Biochemist: The target is a DUF2218 domain-containing protein from Corynebacterium cystitidis: MSETLTSTARVRTERPARYAKQLASHFSRKLNTHWDSDAARGTIEFPGEGIDGTPTQVDLIASDDVLMMTMTAEPARVEECERIVAMHLIRFGAKDNLQVTWTRSGGSEAHYSVADLEK

The starting binder is a nanobody, numbered sequentially along its chain: QVKLQESGGGLVQPGESLTLSCAVSVRVSDLMAMGWYRQAPGKQREMVASIFDDGTTNYLDSVKGRFTVSRDNTKNTVKLQMNSLKPEDTAIYYCNAALWTVYRYSLYWGQGTQVTVSS

Co-folded model of the target and the binder:
């Protein structure tokens, strides 16, 4: 049984459900995803490390002016999955200057902004 | 190995048009987004136009209505049609591609092509 950790990001935006739906729709092209428009909630599943790895699950919850994203991932996958989700969201919302800070259960953080699109 | 090659830059007079082209050496299914950034002397690089894998586009406000980004998936190219060029459009224009292979998000840049609009 692979050990997992949790990472959470709360993204402030006037359009949390729009971005959540856009993320789910985009990722559905290659991944198992779900989007419930009535609940403004969804999920995205990334493959784990290798054929035996535990998939990474991302939960999306949109309410008011916040898109909440919660990721459960293997330690080996968490950083890249954080980056994949954040970079997609930031590029979709570049005109809104979205910023994403992932806070992991161990206390460390990863920060993304439009500046990362330019690197 | 990903390669981006820009073409179409040059020297023009105000009001004239140019078409920039960028050839990309990757499979279309891996592309999340392609776009154009520009950098004028002494300024920070800025996003000019982006086109996403679902065909939606974003534009810098100052070029909206004058510039059109488009993508030809059969030739793995992205184009920027620049109409009604102004001296403030003078910059090095960089092609950019964002790739996503389910395991990894990567950004790639071309070498840049100079656009000069003489007053």
């Amino acid at each position: 049984m692979s050990e997992t950790l949790t990472s959470t990001a709360r993204v402030r935006t006037e359009r949390p459900a729009r971005y959540a739906k856009q993320l789910a729709s985009h990722f559905s092209r290659k991944l198992n995803t779900h989007w419930d428009s009535d609940a403004a909630r969804g999920t995205i599943e990334f493959p784990g490390e290798g054929i035996d790895g535990t998939p990474t699950q991302v939960d999306l919850i949109a309410s008011d002016d916040v898109l909440m994203m919660t990721m459960t991932a293997e330690p080996a996958r968490v950083e890249e999955c954080e980056r994949i989700v954040a970079m997609h969201l930031i590029r979709f919302g570049a005109k809104d200057n979205l910023q994403v800070t992932w806070t992991r259960s161990g206390g460390s953080e990863a920060h993304y902004s439009v500046a990362d699109l330019e690197k | 190995q990903v390669k981006l090659q820009e073409s179409g830059g040059g020297l023009v007079q105000p009001g004239e048009s140019l078409t920039l082209s960028c050839a990309v050496s990757v499979r279309v299914s891996d592309l999340m987004a392609m776009g154009w950034y520009r950098q004028a002397p002494g300024k920070q690089r800025e996003m000019v136009a982006s086109i996403f894998d679902d065909g939606t586009t974003n534009y810098l406000d100052s070029v909206k209505g004058r510039f059109t980004v488009s993508r030809d998936n059969t030739k793995n190219t992205v184009k920027l049609q620049m109409n009604s060029l102004k001296p403030e459009d003078t910059a090095i224009y960089y092609c950019n591609a964002a790739l996503w292979t389910v395991y990894r998000y990567s950004l790639y840049w071309g070498q840049g092509t100079q656009v000069t609009v003489s007053s």

Structural biologist: Every structure and outcome here is a computed prediction, not a measurement.

Biochemist: True or false: N96->H + Y105->R is predicted to weaken binding.

Structural biologist: True, and greatly. Both positions lie in the binder's CDR3. N96 hydrogen-bonds to target R91, while Y105 rests against target I84, M87 and H88. The candidate has no reliable pose, so its contacts are unknown, though arginine plausibly suits that largely nonpolar patch poorly. The starting design remains the running best.

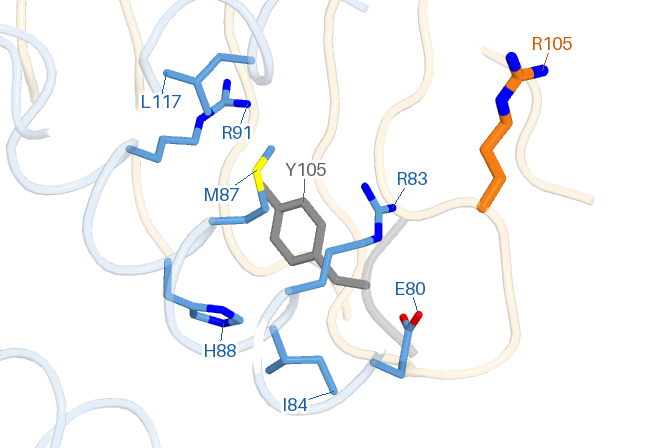
Y105->R overlaid on the earlier pose near target I84, M87 and H88, with the old side chain gray, the new one orange and target residues blue. Throughout, dashed lines are the polar contacts of just the one model drawn; a bond that most other predictions lack is treated as absent in the text.

Biochemist: Is the binder expected to bind better with W100->L + Y105->W?

Structural biologist: No, far worse. W100, also in CDR3, spreads its indole across target H26, F27, K30, L31, I84 and H88. Leucine offers much less surface, while tryptophan at 105 needs more room than tyrosine. Either could be responsible, and no dependable pose emerges to distinguish them.

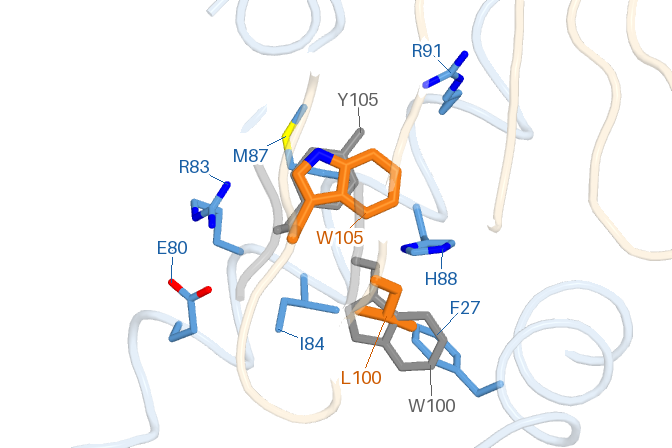
W100->L + Y105->W near target F27, I84, M87 and H88.

Biochemist: Briefly: F52->W + L107->V and predicted binding?

Structural biologist: Impairs it. In CDR2, W52 lies against target R91 and F92 just as phenylalanine does. In CDR3, L107 contacts target M87 and L117, whereas the shorter valine only grazes R91, L117 and K119. Binder D53 also loses its hydrogen bond to target H26. I infer that the bigger ring does not make up for the looser fit.

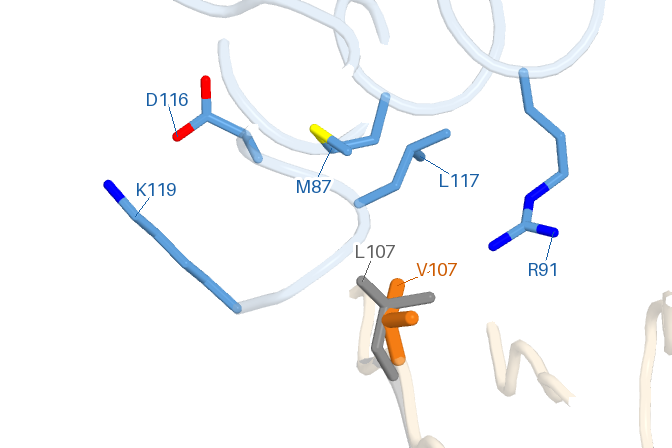
L107->V near target M87, R91, L117 and K119.

Biochemist: True or false: D30->Q + A98->Y makes a weaker binder in the predictions.

Structural biologist: True, much weaker. Binder D30, in CDR1, has no consistent target contact, and A98, in CDR3, just brushes target R91. A tyrosine may not fit where a methyl group sits, but the candidate lacks a trustworthy pose, so crowding is only a guess.

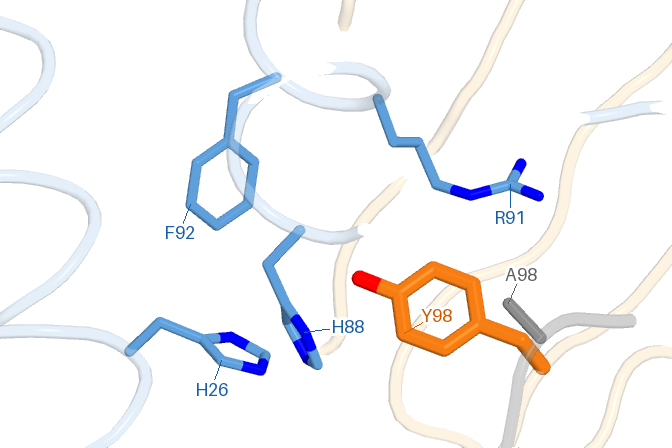
A98->Y near target H26, H88, R91 and F92.

Biochemist: Does the modelled binder hold the target better with N58->Q + L107->D?

Structural biologist: Yes, better. In CDR2, N58 hardly reaches target R91 and F92, but glutamine, one carbon longer, hydrogen-bonds to the backbone of both. D107 trades leucine's contacts with target M87 and L117 for a salt bridge to R91, while framework residues Y37 and W109 pick up L117. Both substitutions plausibly help by meeting the polar groups around that arginine. They carry forward together as the running best.

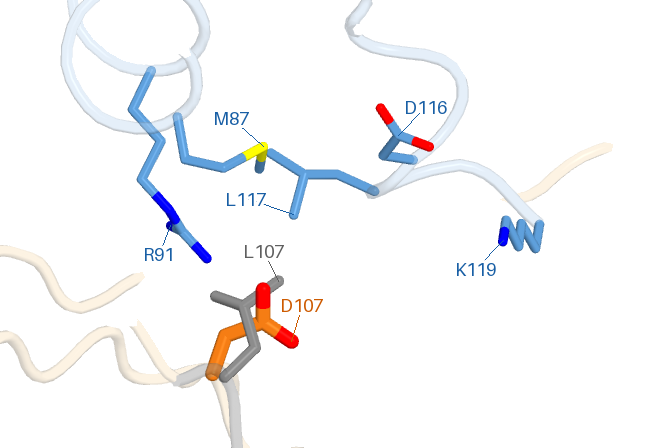
L107->D near target M87, R91 and L117.

Biochemist: Briefly: W100->F + Y105->F and expected binding?

Structural biologist: Impairs it severely. F100 keeps most of tryptophan's neighbors and adds target F46, but loses both its packing and its hydrogen bond with H26. In the running best, Y105 hydrogen-bonds to target R91; F105 touches that arginine but has no hydroxyl to offer. Aromatic character alone seems insufficient, though I cannot separate the two losses.

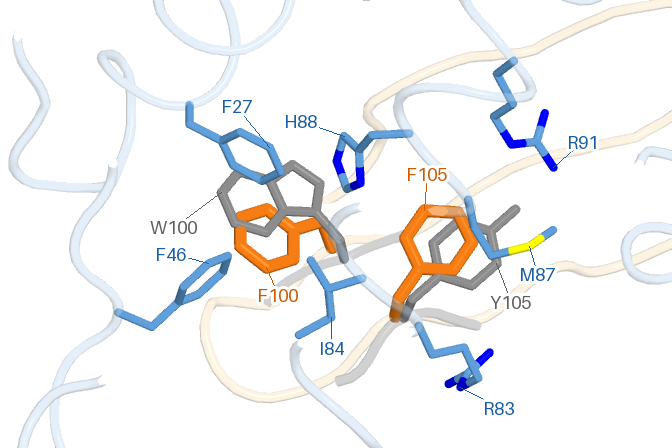
W100->F + Y105->F near target F27, F46, M87, H88 and R91.

Biochemist: True or false: M32->F + V102->I lowers the predicted affinity.

Structural biologist: False, it raises it. In CDR1, F32 retains methionine's contacts with target H26, H88 and F92 and also meets R91. In CDR3, I102 covers target K30, L31 and P47 as valine does, although a backbone hydrogen bond to R77 goes. Neighboring binder Y103 gains contact with target E49 and a hydrogen bond to the G48 backbone. Slightly fuller nonpolar side chains may fit these surfaces more snugly. Both substitutions join the running best.

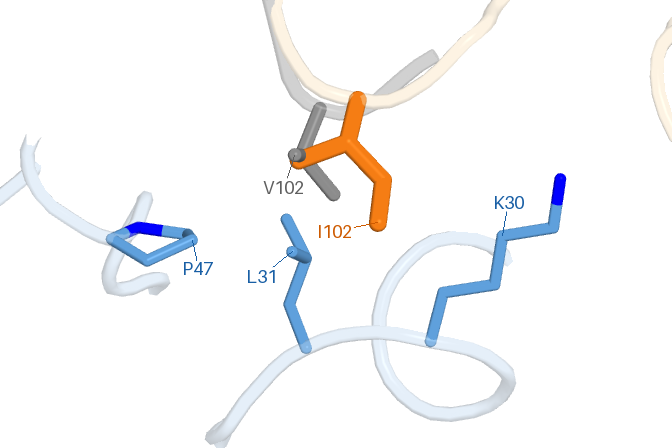
V102->I near target K30, L31 and P47.

Biochemist: Is binding predicted to be better with F52->V + I102->K?

Structural biologist: No, worse. V52 still touches target F92 but gives up the contact phenylalanine makes with R91. K102 keeps target L31 and P47 but loses K30, perhaps because the two lysines repel. Binder W100 also loses target I84. New hydrogen bonds from binder D53 and Q58 apparently cannot offset the thinner packing.

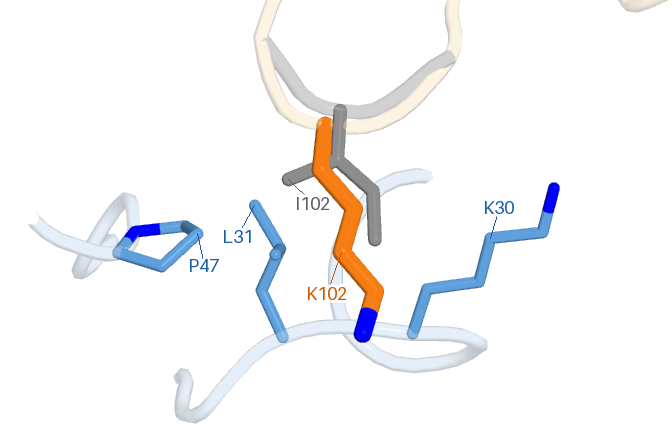
I102->K near target K30, L31 and P47.

Biochemist: Briefly: F32->L + W100->F and computed binding?

Structural biologist: Impairs it greatly. F32 spans target H26, H88, R91 and F92, but leucine retains only H88. F100 gains target F46 while losing H26 and L31. Neither position now touches H26, which suggests that shrinking both side chains leaves this helical surface poorly covered.

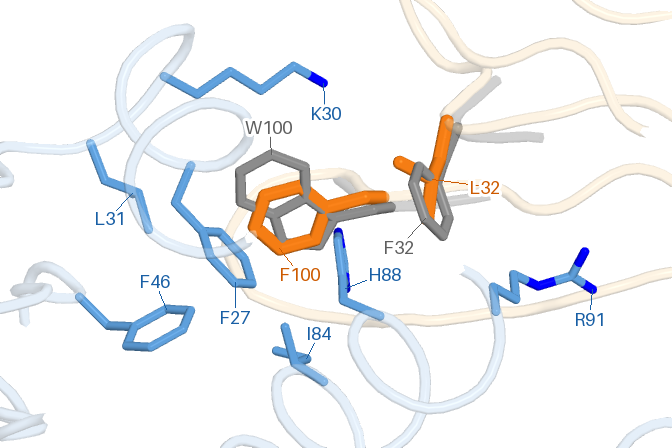
F32->L + W100->F near target F27, K30, H88 and R91.

Biochemist: True or false: D53->V + N96->R is expected to make a weaker binder.

Structural biologist: True, far weaker. D53, in CDR2, forms a salt bridge with target R29, which valine cannot do. Arginine at 96 replaces a hydrogen-bond partner of target R91 with a long side chain of like charge. Both look unfavorable, but that is chemical inference, since the candidate has no convincing pose.

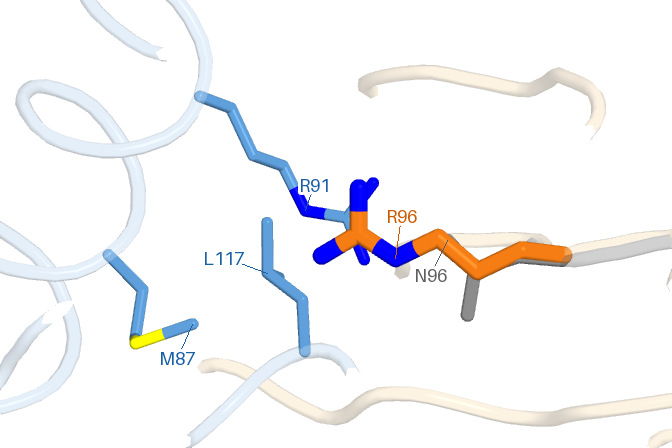
N96->R overlaid on the earlier pose near target M87, R91 and L117.

Biochemist: Does the binder bind better in the model with F32->H + S106->Q?

Structural biologist: No, much worse. H32 keeps target H26, H88 and F92 but loses R91. In CDR3, serine 106 only skims target R83, and glutamine finds no lasting partner. A smaller, more polar ring may suit position 32 less well, but these modest contact changes do not explain so large a drop.

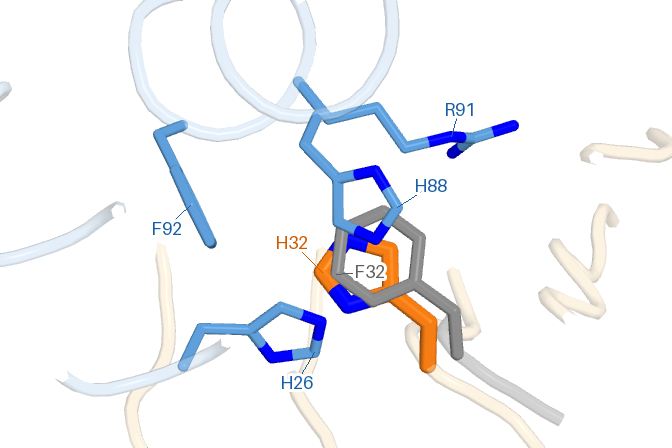
F32->H near target H26, H88, R91 and F92.

Biochemist: Briefly: N96->R + Y105->F and modelled binding?

Structural biologist: Impairs it heavily, with no reliable pose. In the running best, both N96 and Y105 hydrogen-bond to target R91. Phenylalanine lacks the hydroxyl, and arginine may repel that partner. Each candidate so far that replaces N96 loses a clear pose, although each also carries another substitution.

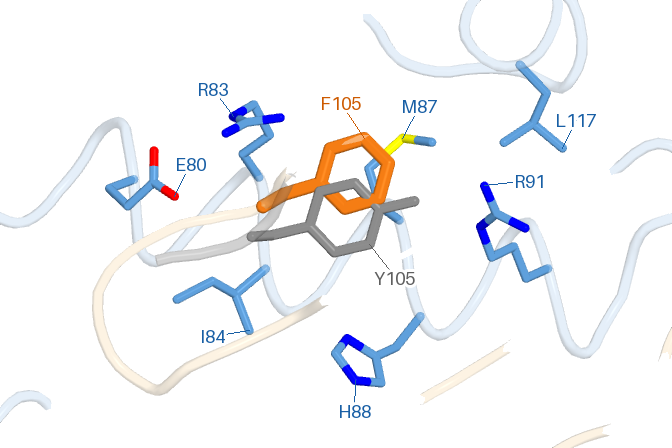
Y105->F overlaid on the earlier pose near target I84, M87 and R91.

Biochemist: True or false: W100->S + Y105->E weakens the computed binding.

Structural biologist: True, by a wide margin. Serine replaces tryptophan's broad packing with just a hydrogen bond to target H88. E105 forms a salt bridge with target R91, but loses I84 and tyrosine's backbone hydrogen bonds to E80 and R83. Binder Y103 loses contacts too. The new polar interactions seem a poor exchange for the surface those rings bury.

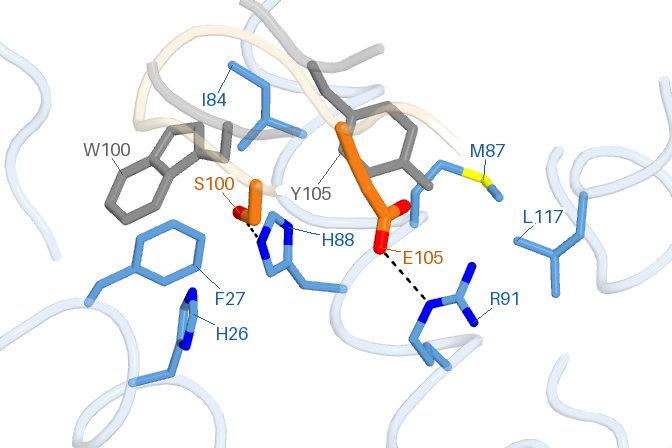
W100->S + Y105->E near target F27, I84, H88 and R91.

Biochemist: Is the predicted binding better with F32->D + W100->F?

Structural biologist: No, far worse. D32 hydrogen-bonds to target H26 and forms a salt bridge with K30, but abandons H88, R91 and F92. F100 again gains target F46 and loses H26. Even a well-paired charge appears unable to rescue a design with less aromatic surface here.

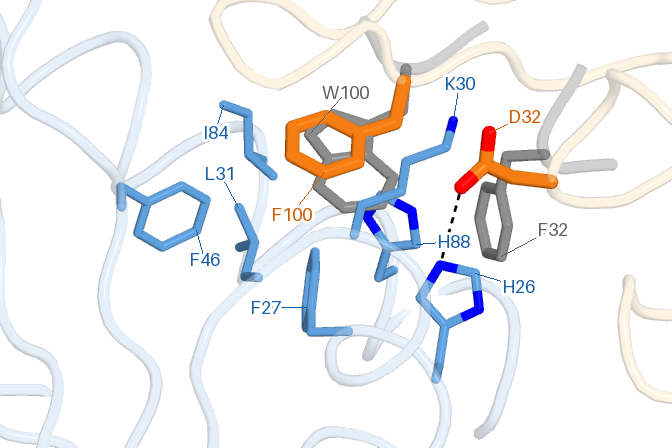
F32->D + W100->F near target H26, K30, F46 and H88.

Biochemist: Briefly: F32->Y + D107->L and predicted affinity?

Structural biologist: Impairs it sharply. Y32 adds a hydrogen bond to the backbone of target H88 but loses F92. Restoring leucine at 107 recovers packing against target M87 and L117 at the expense of the R91 salt bridge. The result fits a preference for aspartate there, though the added hydroxyl at 32 could also be responsible.

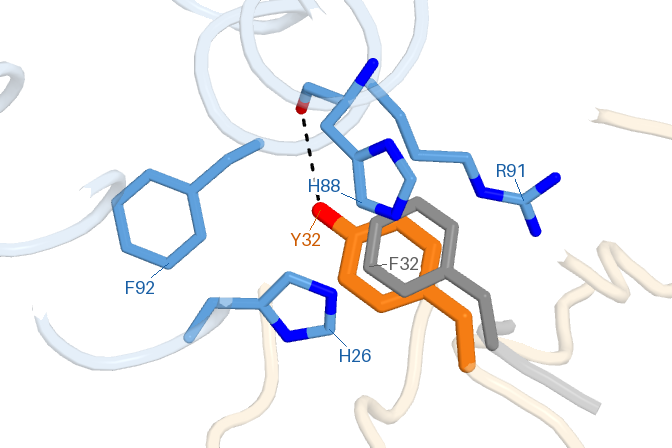
F32->Y near target H26, H88, R91 and F92.

Biochemist: True or false: Y103->H + Y105->S gives a weaker binder in the model.

Structural biologist: True, much weaker. Y103, in CDR3, lies along the target's P47, G48 and E49 loop and against R77. Histidine exchanges that packing for hydrogen bonds to E49, R77 and E80. S105 keeps only target I84, and binder I102 loses target K30 and L31. The smaller side chains probably leave this stretch of CDR3 poorly seated.

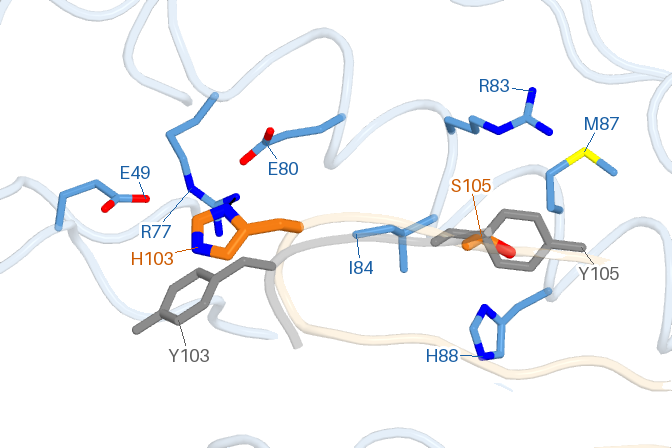
Y103->H + Y105->S near target E49, R77, E80 and I84.

Biochemist: Is the binder computed to bind better with R104->L + Y105->M?

Structural biologist: No, far worse. R104, in CDR3, forms a salt bridge with target E49 and touches E80, despite sitting near the like charge of R77. Leucine makes no stable contact. M105 preserves much of tyrosine's packing but none of its hydrogen bonds to target E80, R83 and R91. Greasy contact alone seems inadequate beside these charged residues.

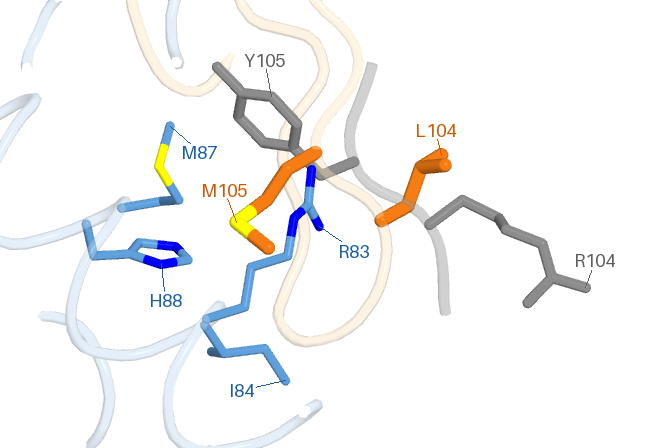
R104->L + Y105->M near target R83, I84, M87 and H88, with the old binder overlaid on the new pose.

Biochemist: Briefly: Y103->R + Y105->M and expected affinity?

Structural biologist: Impairs it. R103 keeps target P47 and the hydrogen bonds to G48 and R77, but packs less widely and puts positive charge beside R77. M105 retains the backbone hydrogen bonds to target E80 and R83 here, while losing R91. Those preserved bonds, along with binder R104, may explain why the decline is milder than in the previous candidate. The running best is unchanged.

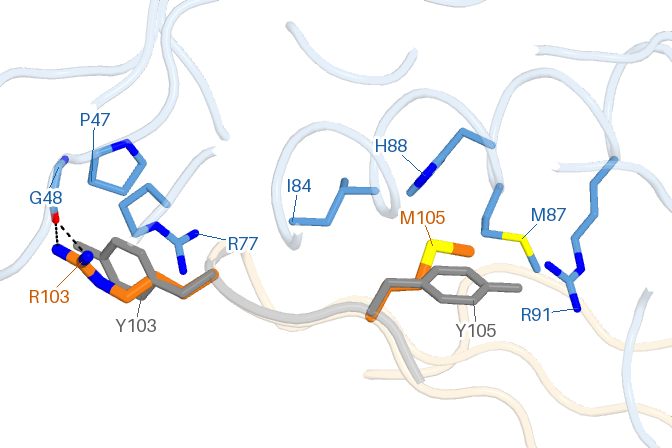
Y103->R + Y105->M near target P47, G48, R77, M87 and R91.

Biochemist: Which design comes out best overall?

Structural biologist: The one carrying M32->F + N58->Q + V102->I + L107->D. It has a confidently modelled interface and is predicted to bind far better than the starting design. Its sequence is: QVKLQESGGGLVQPGESLTLSCAVSVRVSDLFAMGWYRQAPGKQREMVASIFDDGTTQYLDSVKGRFTVSRDNTKNTVKLQMNSLKPEDTAIYYCNAALWTIYRYSDYWGQGTQVTVSS

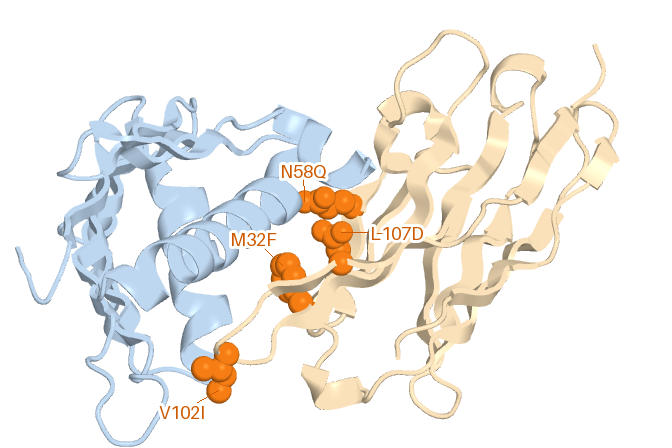
The final complex, with the target pale blue, the binder pale orange and side chains that differ from the start as orange spheres.

Biochemist: What does this target want from a binder?

Structural biologist: The predictions favor broad aromatic coverage of its helices. Binder W100 covers target H26, F27, K30, L31, I84 and H88; binder F32 and F52 meet target R91 and F92; and binder Y105 lies on target R83, I84 and M87. Toward the target's P47 loop, they favor a branched nonpolar side chain at 102 and tyrosine at 103.

They also favor surrounding target R91 with polar partners: binder N96 and Y105 for hydrogen bonds, D107 for a salt bridge, and Q58 to reach its backbone. Further salt bridges join binder D53, D61 and R104 to target R29, K95 and E49, respectively.

Substitutions come in pairs throughout, so individual preferences remain inferences. The predictions argue against replacing W100 or Y105, even with other aromatics, against a smaller or more polar side chain in place of F32, and perhaps against bulk at 98. They also disfavor positive charge near target K30, R77 or R91 at binder positions 102, 103 and 96, and trading broad packing for an isolated hydrogen bond or salt bridge.